Side-chain replacements in a minibinder against a DUF4142 domain-containing protein

The target was a DUF4142 domain-containing protein from Gammaproteobacteria.

Target sequence: MPSRLSLIAALLLPLAVQAEPADTRALLADSLADSQAQVEAAEQAMRRSENKAVQLYAKRVLTEQQEFDHQLRALAGEKALALPSPRQTERQAAAPGGFDERGFLDAQIRQQDRLVARFEGIARDSADPDLRRFADEWLARFYHHRELADQLRSGRAD

Starting binder sequence: MTKEESKALAEILSHYNLKQLRRLIKVVYQLAESLKAEIAENKAAGNKEATKELKEEYKDAKTILKIVMKQETKALEEALANGESEDDD

Backbone model:
């Protein structure tokens, strides 16, 4: 009785391998948007934060997310996936008052959680081994950023 | 983990390069997340002894992750300093 499901699954496997999800471009574009949001906030944190640990974290995120954006665009180009053009970072007027460190870290964590979830999905589910390998490579740095942001947030709860 | 074990691990990891350390960060982070999920499952199932053992493993995994991340940052700083002095010009 159980072999019928196995036979059906075997017949369907070649078709699943041939399909490239139409939403891959959207996942990469959304990841680029999340990365750019982190970069813009990190630039503000480097200028406005008086906390050295936060400044060092922000410099790291800025540098590595910019490298990520460059590599992501190159990979998308190799796959003929059109992504939005790079946006110039617009300087925003400084918000009144001091730098909101907790708000910065909370927003970083939200962006990082989205990136992590998407890239774990790509690493698990993409039919394209280049995309899986790219995701596996970058997850280490996303995990590092996420852990750093959480450690800074916990140390600043007092 | 003991203070002596943590110090020994940091010394061993000081010989790893940046790529190796980043691979370790990924593995240890994923282990910690898996342990957190196992803790939740065993706690919901009332498996108190297993929950206690898993919490100790989770604590150790988080300590290891912190040590690997610190060594990765040192290796990154060294790579950037060497690249700036060797590749400049």
């Amino acid at each position: 009785m159980p072999s019928r499901l196995s036979l059906i699954a075997a017949l369907l496997l070649p078709l699943a391998v041939q399909a490239e999800p139409a939403d891959t471009r959207a996942l990469l574009a959304d990841s680029l948007a999340d990365s750019q949001a982190q970069v813009e906030a990190a630039e503000q944190a480097m200028r406005r934060s008086e906390n050295k640990a936060v400044q060092l974290y922000a410099k790291r995120v800025l540098t590595e997310q910019q490298e990520f954006d460059h590599q992501l665009r190159a990979l998308a180009g190799e796959k003929a996936l059109a992504l939005p053009s790079p946006r110039q970072t617009e300087r925003q007027a400084a918000a009144p008052g001091g730098f909101d460190e907790r708000g910065f870290l909370d927003a970083q964590i939200r962006q990082q959680d989205r990136l992590v979830a998407r890239f774990e999905g790509i690493a698990r589910d993409s039919a394209d081994p280049d995309l899986r390998r790219f995701a596996d490579e970058w997850l280490a740095r996303f995990y590092h950023h996420r852990e750093l942001a959480d450690q800074l947030r916990s140390g600043r709860a007092d | 983990m003991t203070k002596e074990e943590s110090k020994a691990l940091a010394e061993i990891l000081s010989h790893y390069n940046l790529k190796q350390l980043r691979r370790l960060i990924k593995v240890v982070y994923q282990l910690a997340e898996s342990l957190k999920a196992e803790i939740a499952e065993n706690k919901a199932a009332g498996n108190k002894e297993a929950t206690k053992e898993l919490k100790e493993e989770y604590k150790d995994a988080k300590t290891i992750l912190k040590i690997v991340m610190k060594q990765e940052t040192k290796a990154l700083e060294e790579a950037l300093a060497n690249g700036e002095s060797e590749d400049d010009d």

All structures were computed, and the effect of each replacement was inferred from those predictions rather than measured.

Round 1. Y29K/L76Q was predicted to diminish binding sharply relative to the starting design, which remained the baseline. Binder Y29, on helix 2, had packed against target Y143, while L76, on helix 3, only grazed target R60 and E64. The variant could not be placed reliably. Exchanging an aromatic ring for a charged chain may have cost useful packing, although L76Q could have contributed.

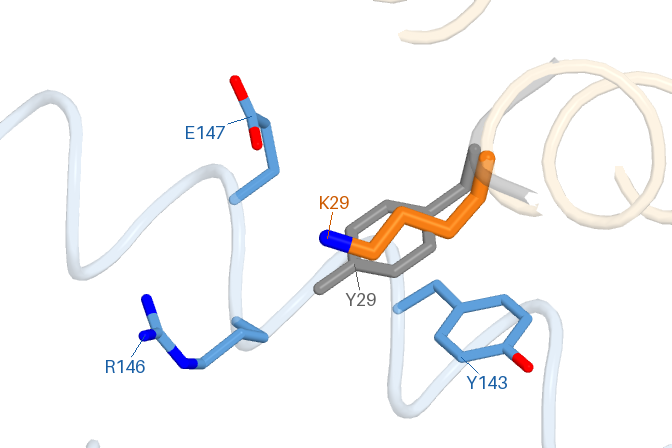
Y29K near target Y143, R146 and E147, with the variant laid onto the earlier pose; the old side chain is gray, the new one orange and target residues blue. In every panel, a dashed line is a polar contact in that particular model; the text goes by what most predictions agree on, which may be fewer bonds.

Round 2. R22W/T73S was predicted to diminish binding greatly and was discarded. Binder R22, on helix 2, had formed a salt bridge with target E64 and packed against R141, despite the nearby positive charges of target R60 and R141. Tryptophan kept the packing but lost the bridge. On binder helix 3, S73 preserved threonine's hydrogen bond to target R60, making position 22 the likelier cause.

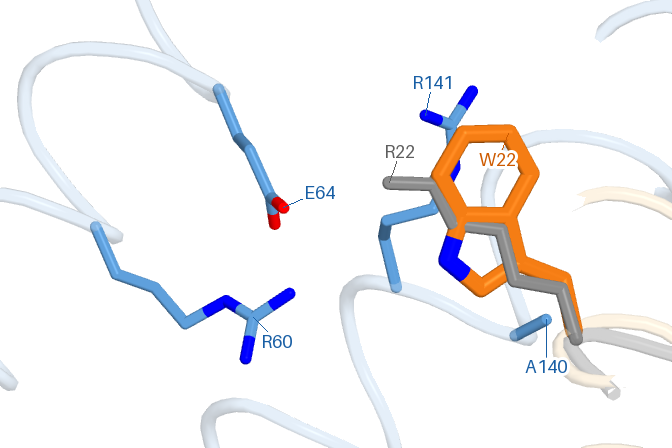
R22W beside target R60, E64, A140 and R141.

Round 3. For R22E/Y29L, the prediction was greatly diminished binding, and neither replacement was kept. No dependable binding arrangement emerged. Glutamate might have suited target R60 and R141, but it could also repel E64, arginine's former partner. Leucine simultaneously removed the ring that had rested on target Y143, so the two effects could not be separated.

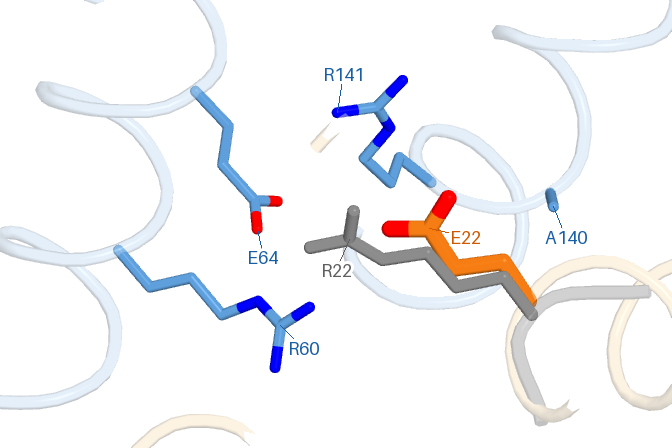
R22E near target R60, E64, A140 and R141, with the variant laid onto the earlier pose.

Round 4. R22K/M69G was predicted to diminish binding, leaving the baseline unchanged. Lysine stayed near the positive charge of target R141 without reproducing arginine's packing or salt bridge. Binder M69, on helix 3, had lain against target H144, E147 and L148, whereas glycine hardly reached H144. Binder K62 also approached the like-charged target R156. Lost contact at either replaced position could explain the decline.

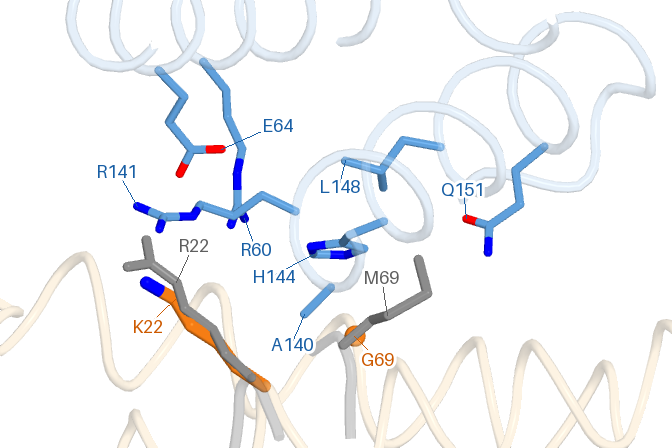
R22K/M69G with target R60, E64, A140, R141, H144, L148 and Q151.

Round 5. Y29V/E72D was predicted to diminish binding severely and was dropped. Binder E72, on helix 3, had formed a salt bridge with target R60 and both packed against and hydrogen-bonded to H144, though it lay near the like-charged E64. The variant's position was uncertain. Aspartate may have been too short to serve both partners, while valine offered target Y143 less surface than tyrosine.

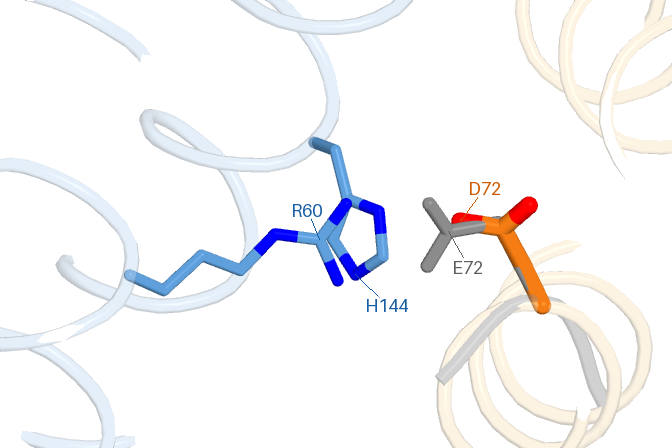
E72D near target R60 and H144, with the variant laid onto the earlier pose.

Round 6. With M69T/E77D, predicted binding was much diminished, and the baseline stood. Threonine still packed against target H144 but no longer against E147 or L148. Binder position 77, also on helix 3, had no consistent target contact in either form. This pointed toward the short, branched threonine, although contacts alone did not explain why this variant fared worse than the one containing M69G.

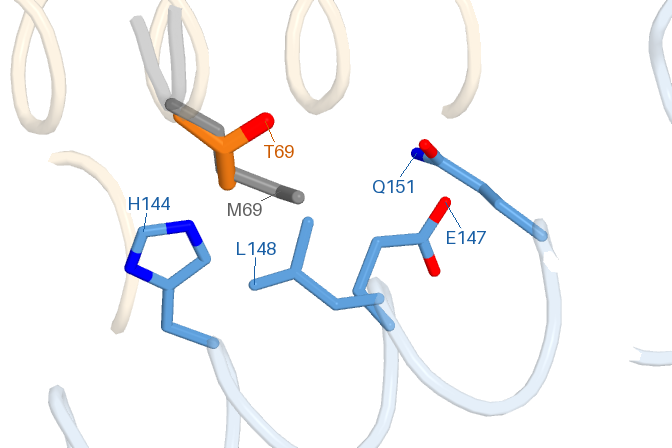
M69T beside target H144, E147, L148 and Q151.

Round 7. I25W/Q30I was predicted to diminish binding markedly and was not retained. On binder helix 2, I25 had packed against target H144, and Q30 had packed against and hydrogen-bonded to target Y143. No reliable placement was found. The bulky tryptophan may have crowded the interface, but the effect of isoleucine at 30 was not isolated.

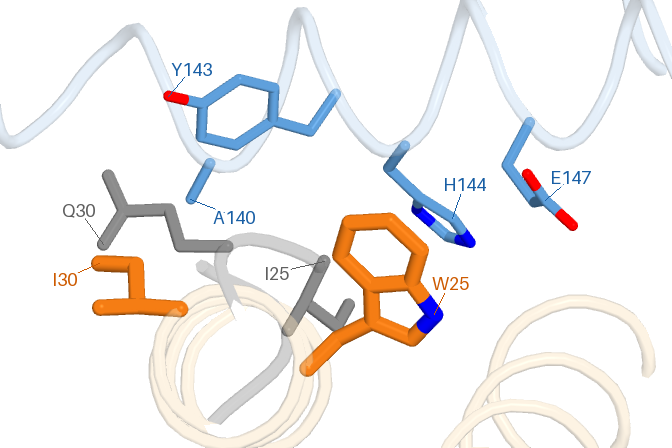
I25W/Q30I with target A140, Y143, H144 and E147.

Round 8. A large drop in binding was predicted for Y29M/E72Q, which was set aside. The complex again lacked a trustworthy arrangement. Glutamine has glutamate's reach but lacks the charge for a salt bridge with target R60, and methionine lacks the flat ring that had met target Y143. Either loss could have mattered.

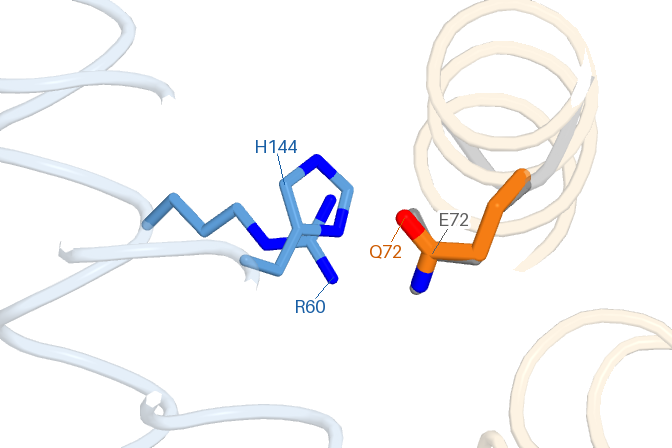
E72Q near target R60 and H144, with the variant laid onto the earlier pose.

Round 9. Y29F/M69F was predicted to diminish binding strongly, so the baseline was retained. Binder F29 packed against target Y143 and R146, and F69 against Y143, H144 and E147, but not L148. Binder Q30 lost its packing on target Y143, and binder E72 its hydrogen bond to H144. A rigid ring at 69 may have disturbed its neighbors, though the missing hydroxyl at 29 could also have counted.

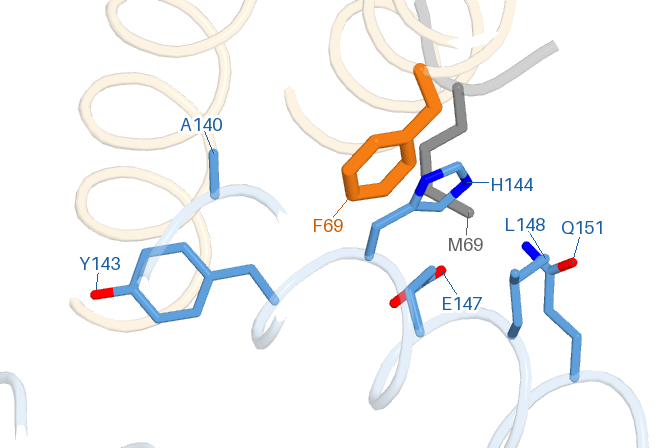
M69F among target A140, Y143, H144, E147, L148 and Q151.

Round 10. D60V/M69L was predicted to leave binding essentially unchanged and was not adopted. Binder position 60, on helix 3, made no lasting target contact before or after. Leucine packed against target H144 and E147 but not L148, and binder I25 gained contact with target Y143. A medium-sized aliphatic chain therefore seemed adequate at 69, and the L148 contact dispensable.

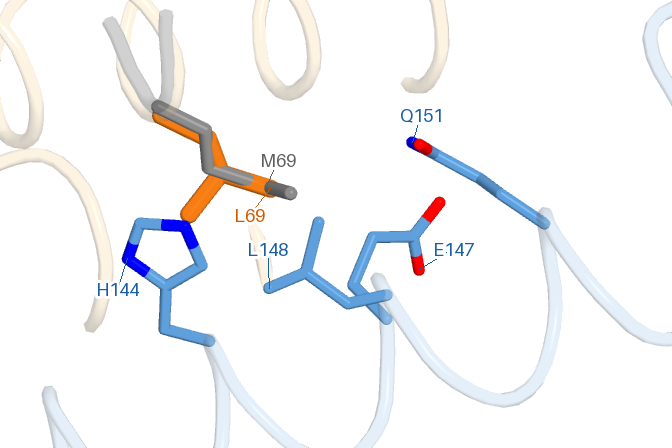
M69L beside target H144, E147, L148 and Q151.

Round 11. Y29V/Q30S was predicted to diminish binding and was discarded. Valine still packed against target Y143, but serine lost both of glutamine's interactions with it. The binder shifted: its M69 left target L148, and its E86 formed a salt bridge with target R141 while nearing the like-charged E64. Because Y29V was less damaging here, E72D probably contributed to the larger decline in round 5.

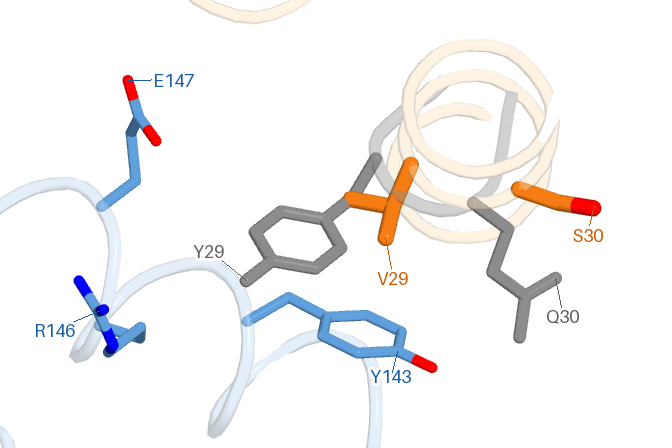
Y29V/Q30S with target Y143, R146 and E147.

Round 12. E86P/D87S was predicted to boost binding and became the baseline. Both residues lay in the binder's C-terminal loop and had made no consistent target contact. Afterward, P86 brushed target R141, and S87 brushed Q71 and R141. Such light contacts explained little. Removing two negative charges near a partly acidic surface, or stiffening the loop with proline, may have helped.

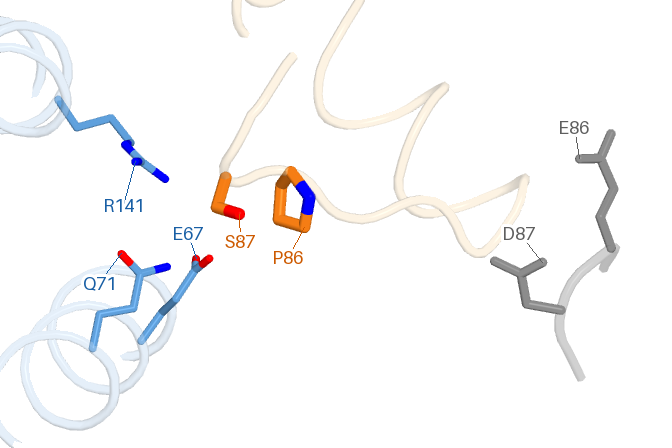
E86P/D87S near target E67, Q71 and R141, with the old binder laid onto the new pose.

Round 13. M69G/L76F was predicted to diminish binding relative to the new baseline and was dropped. Glycine traded methionine's packing for a backbone hydrogen bond to target H144. Phenylalanine packed against target R60 and E64, which leucine had only grazed, while binder R22 lost the contact it had with target A140 in this baseline. The added packing apparently did not offset these losses.

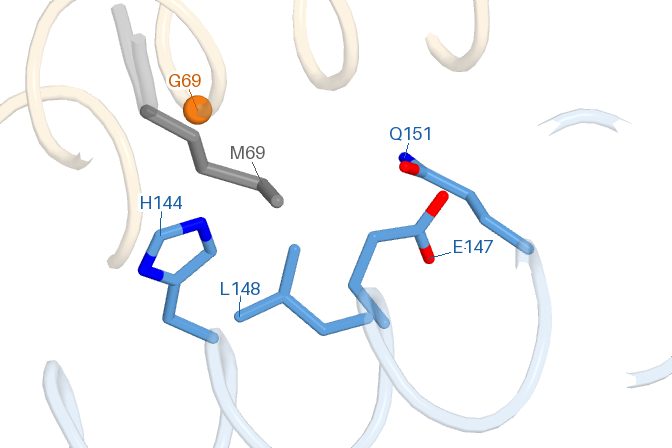
M69G beside target H144, E147, L148 and Q151.

Round 14. Binding was predicted to diminish with T73D/L76F, and the baseline held. Aspartate replaced threonine's hydrogen bond to target R60 with a salt bridge and added a hydrogen bond to H144, while F76 again packed against R60 and E64. However, binder R22 lost its packing on target A140, and binder E72 its packing on H144. The new interactions may have come at the expense of the existing fit.

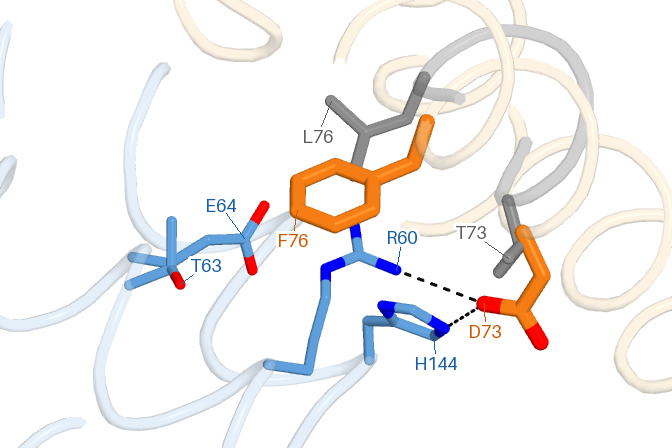
T73D/L76F with target R60, T63, E64 and H144.

Round 15. K62N/T73Q was predicted to diminish binding steeply and was not kept. Binder K62, on helix 3, had formed a salt bridge with target E147, whereas the shorter, neutral asparagine made no persistent contact. Q73 maintained the hydrogen bond to target R60, and binder R22 again lost contact with target A140. The missing salt bridge was the most plausible cause, though it was not isolated.

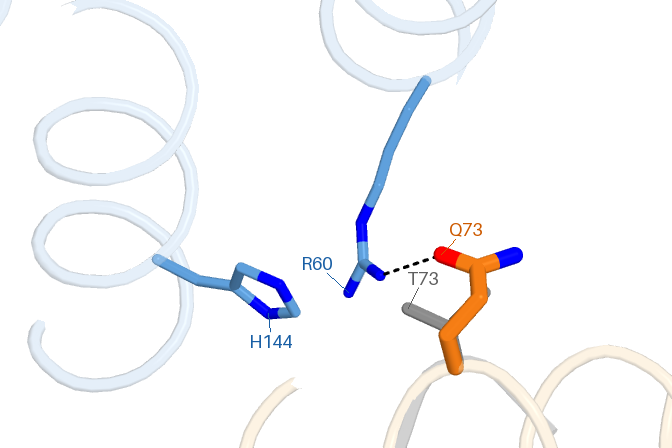
T73Q beside target R60 and H144.

Round 16. N17S/Q30P was predicted to boost binding and became the baseline. Binder position 17, in a loop, had no regular target contact in either form. Proline gave up the hydrogen bond to target Y143 but kept the packing. Binder I25 moved from target H144 to A140 and Y143, and binder K26, which had started in a salt bridge with target D136, gained a hydrogen bond to its backbone. Proline usually disrupts helices, but here it may have reseated helix 2 favorably; N17S could also have contributed.

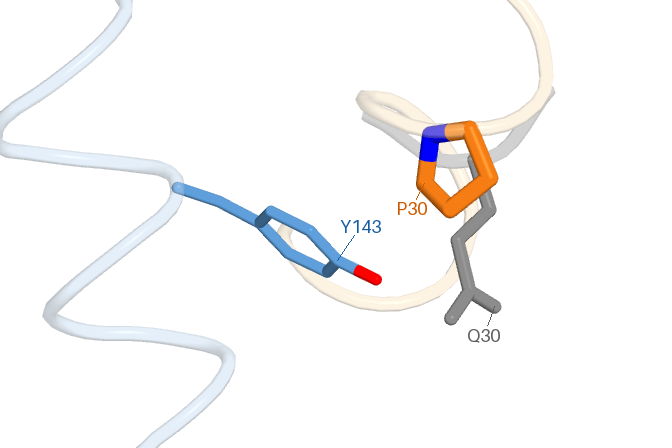
Q30P beside target Y143.

The best design carried N17S/Q30P/E86P/D87S. It was predicted to bind better than the starting design, with a confidently modelled interface.

Final binder sequence: MTKEESKALAEILSHYSLKQLRRLIKVVYPLAESLKAEIAENKAAGNKEATKELKEEYKDAKTILKIVMKQETKALEEALANGESPSDD

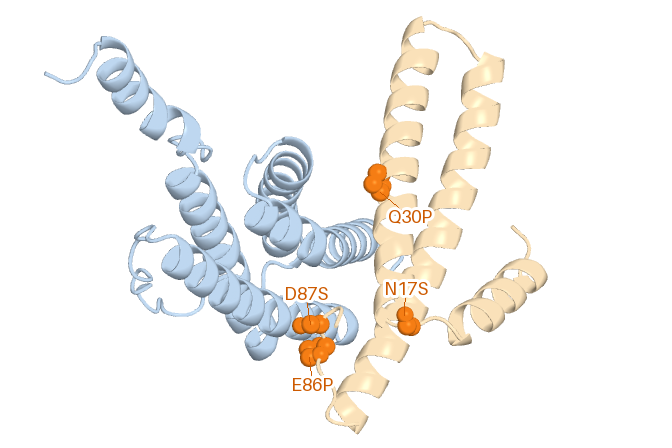
The final complex, with the target pale blue, the binder pale orange and side chains that differ from the start as orange spheres.

Because replacements came in pairs, preferences at single positions remained inferences. On binder helix 2, the predictions favored I25, K26, Y29 and P30 packed around target Y143, with no need for a hydrogen bond from position 30. They also favored arginine at 22, which lay against target A140 and R141 in the final design, although its salt bridge to E64 was gone.

On helix 3, the predictions favored a long, positive K62 paired with target E147 and D150, L65 against E147, and methionine or leucine at 69 against target H144 and E147. Target R60 was best served by glutamate at 72, which also hydrogen-bonded to H144, and threonine at 73. A less acidic C-terminal loop was favored as well. The predictions argued against replacing binder R22, Y29, K62 or E72, against glycine, threonine or phenylalanine at 69, and against adding bulk at 25 or 76.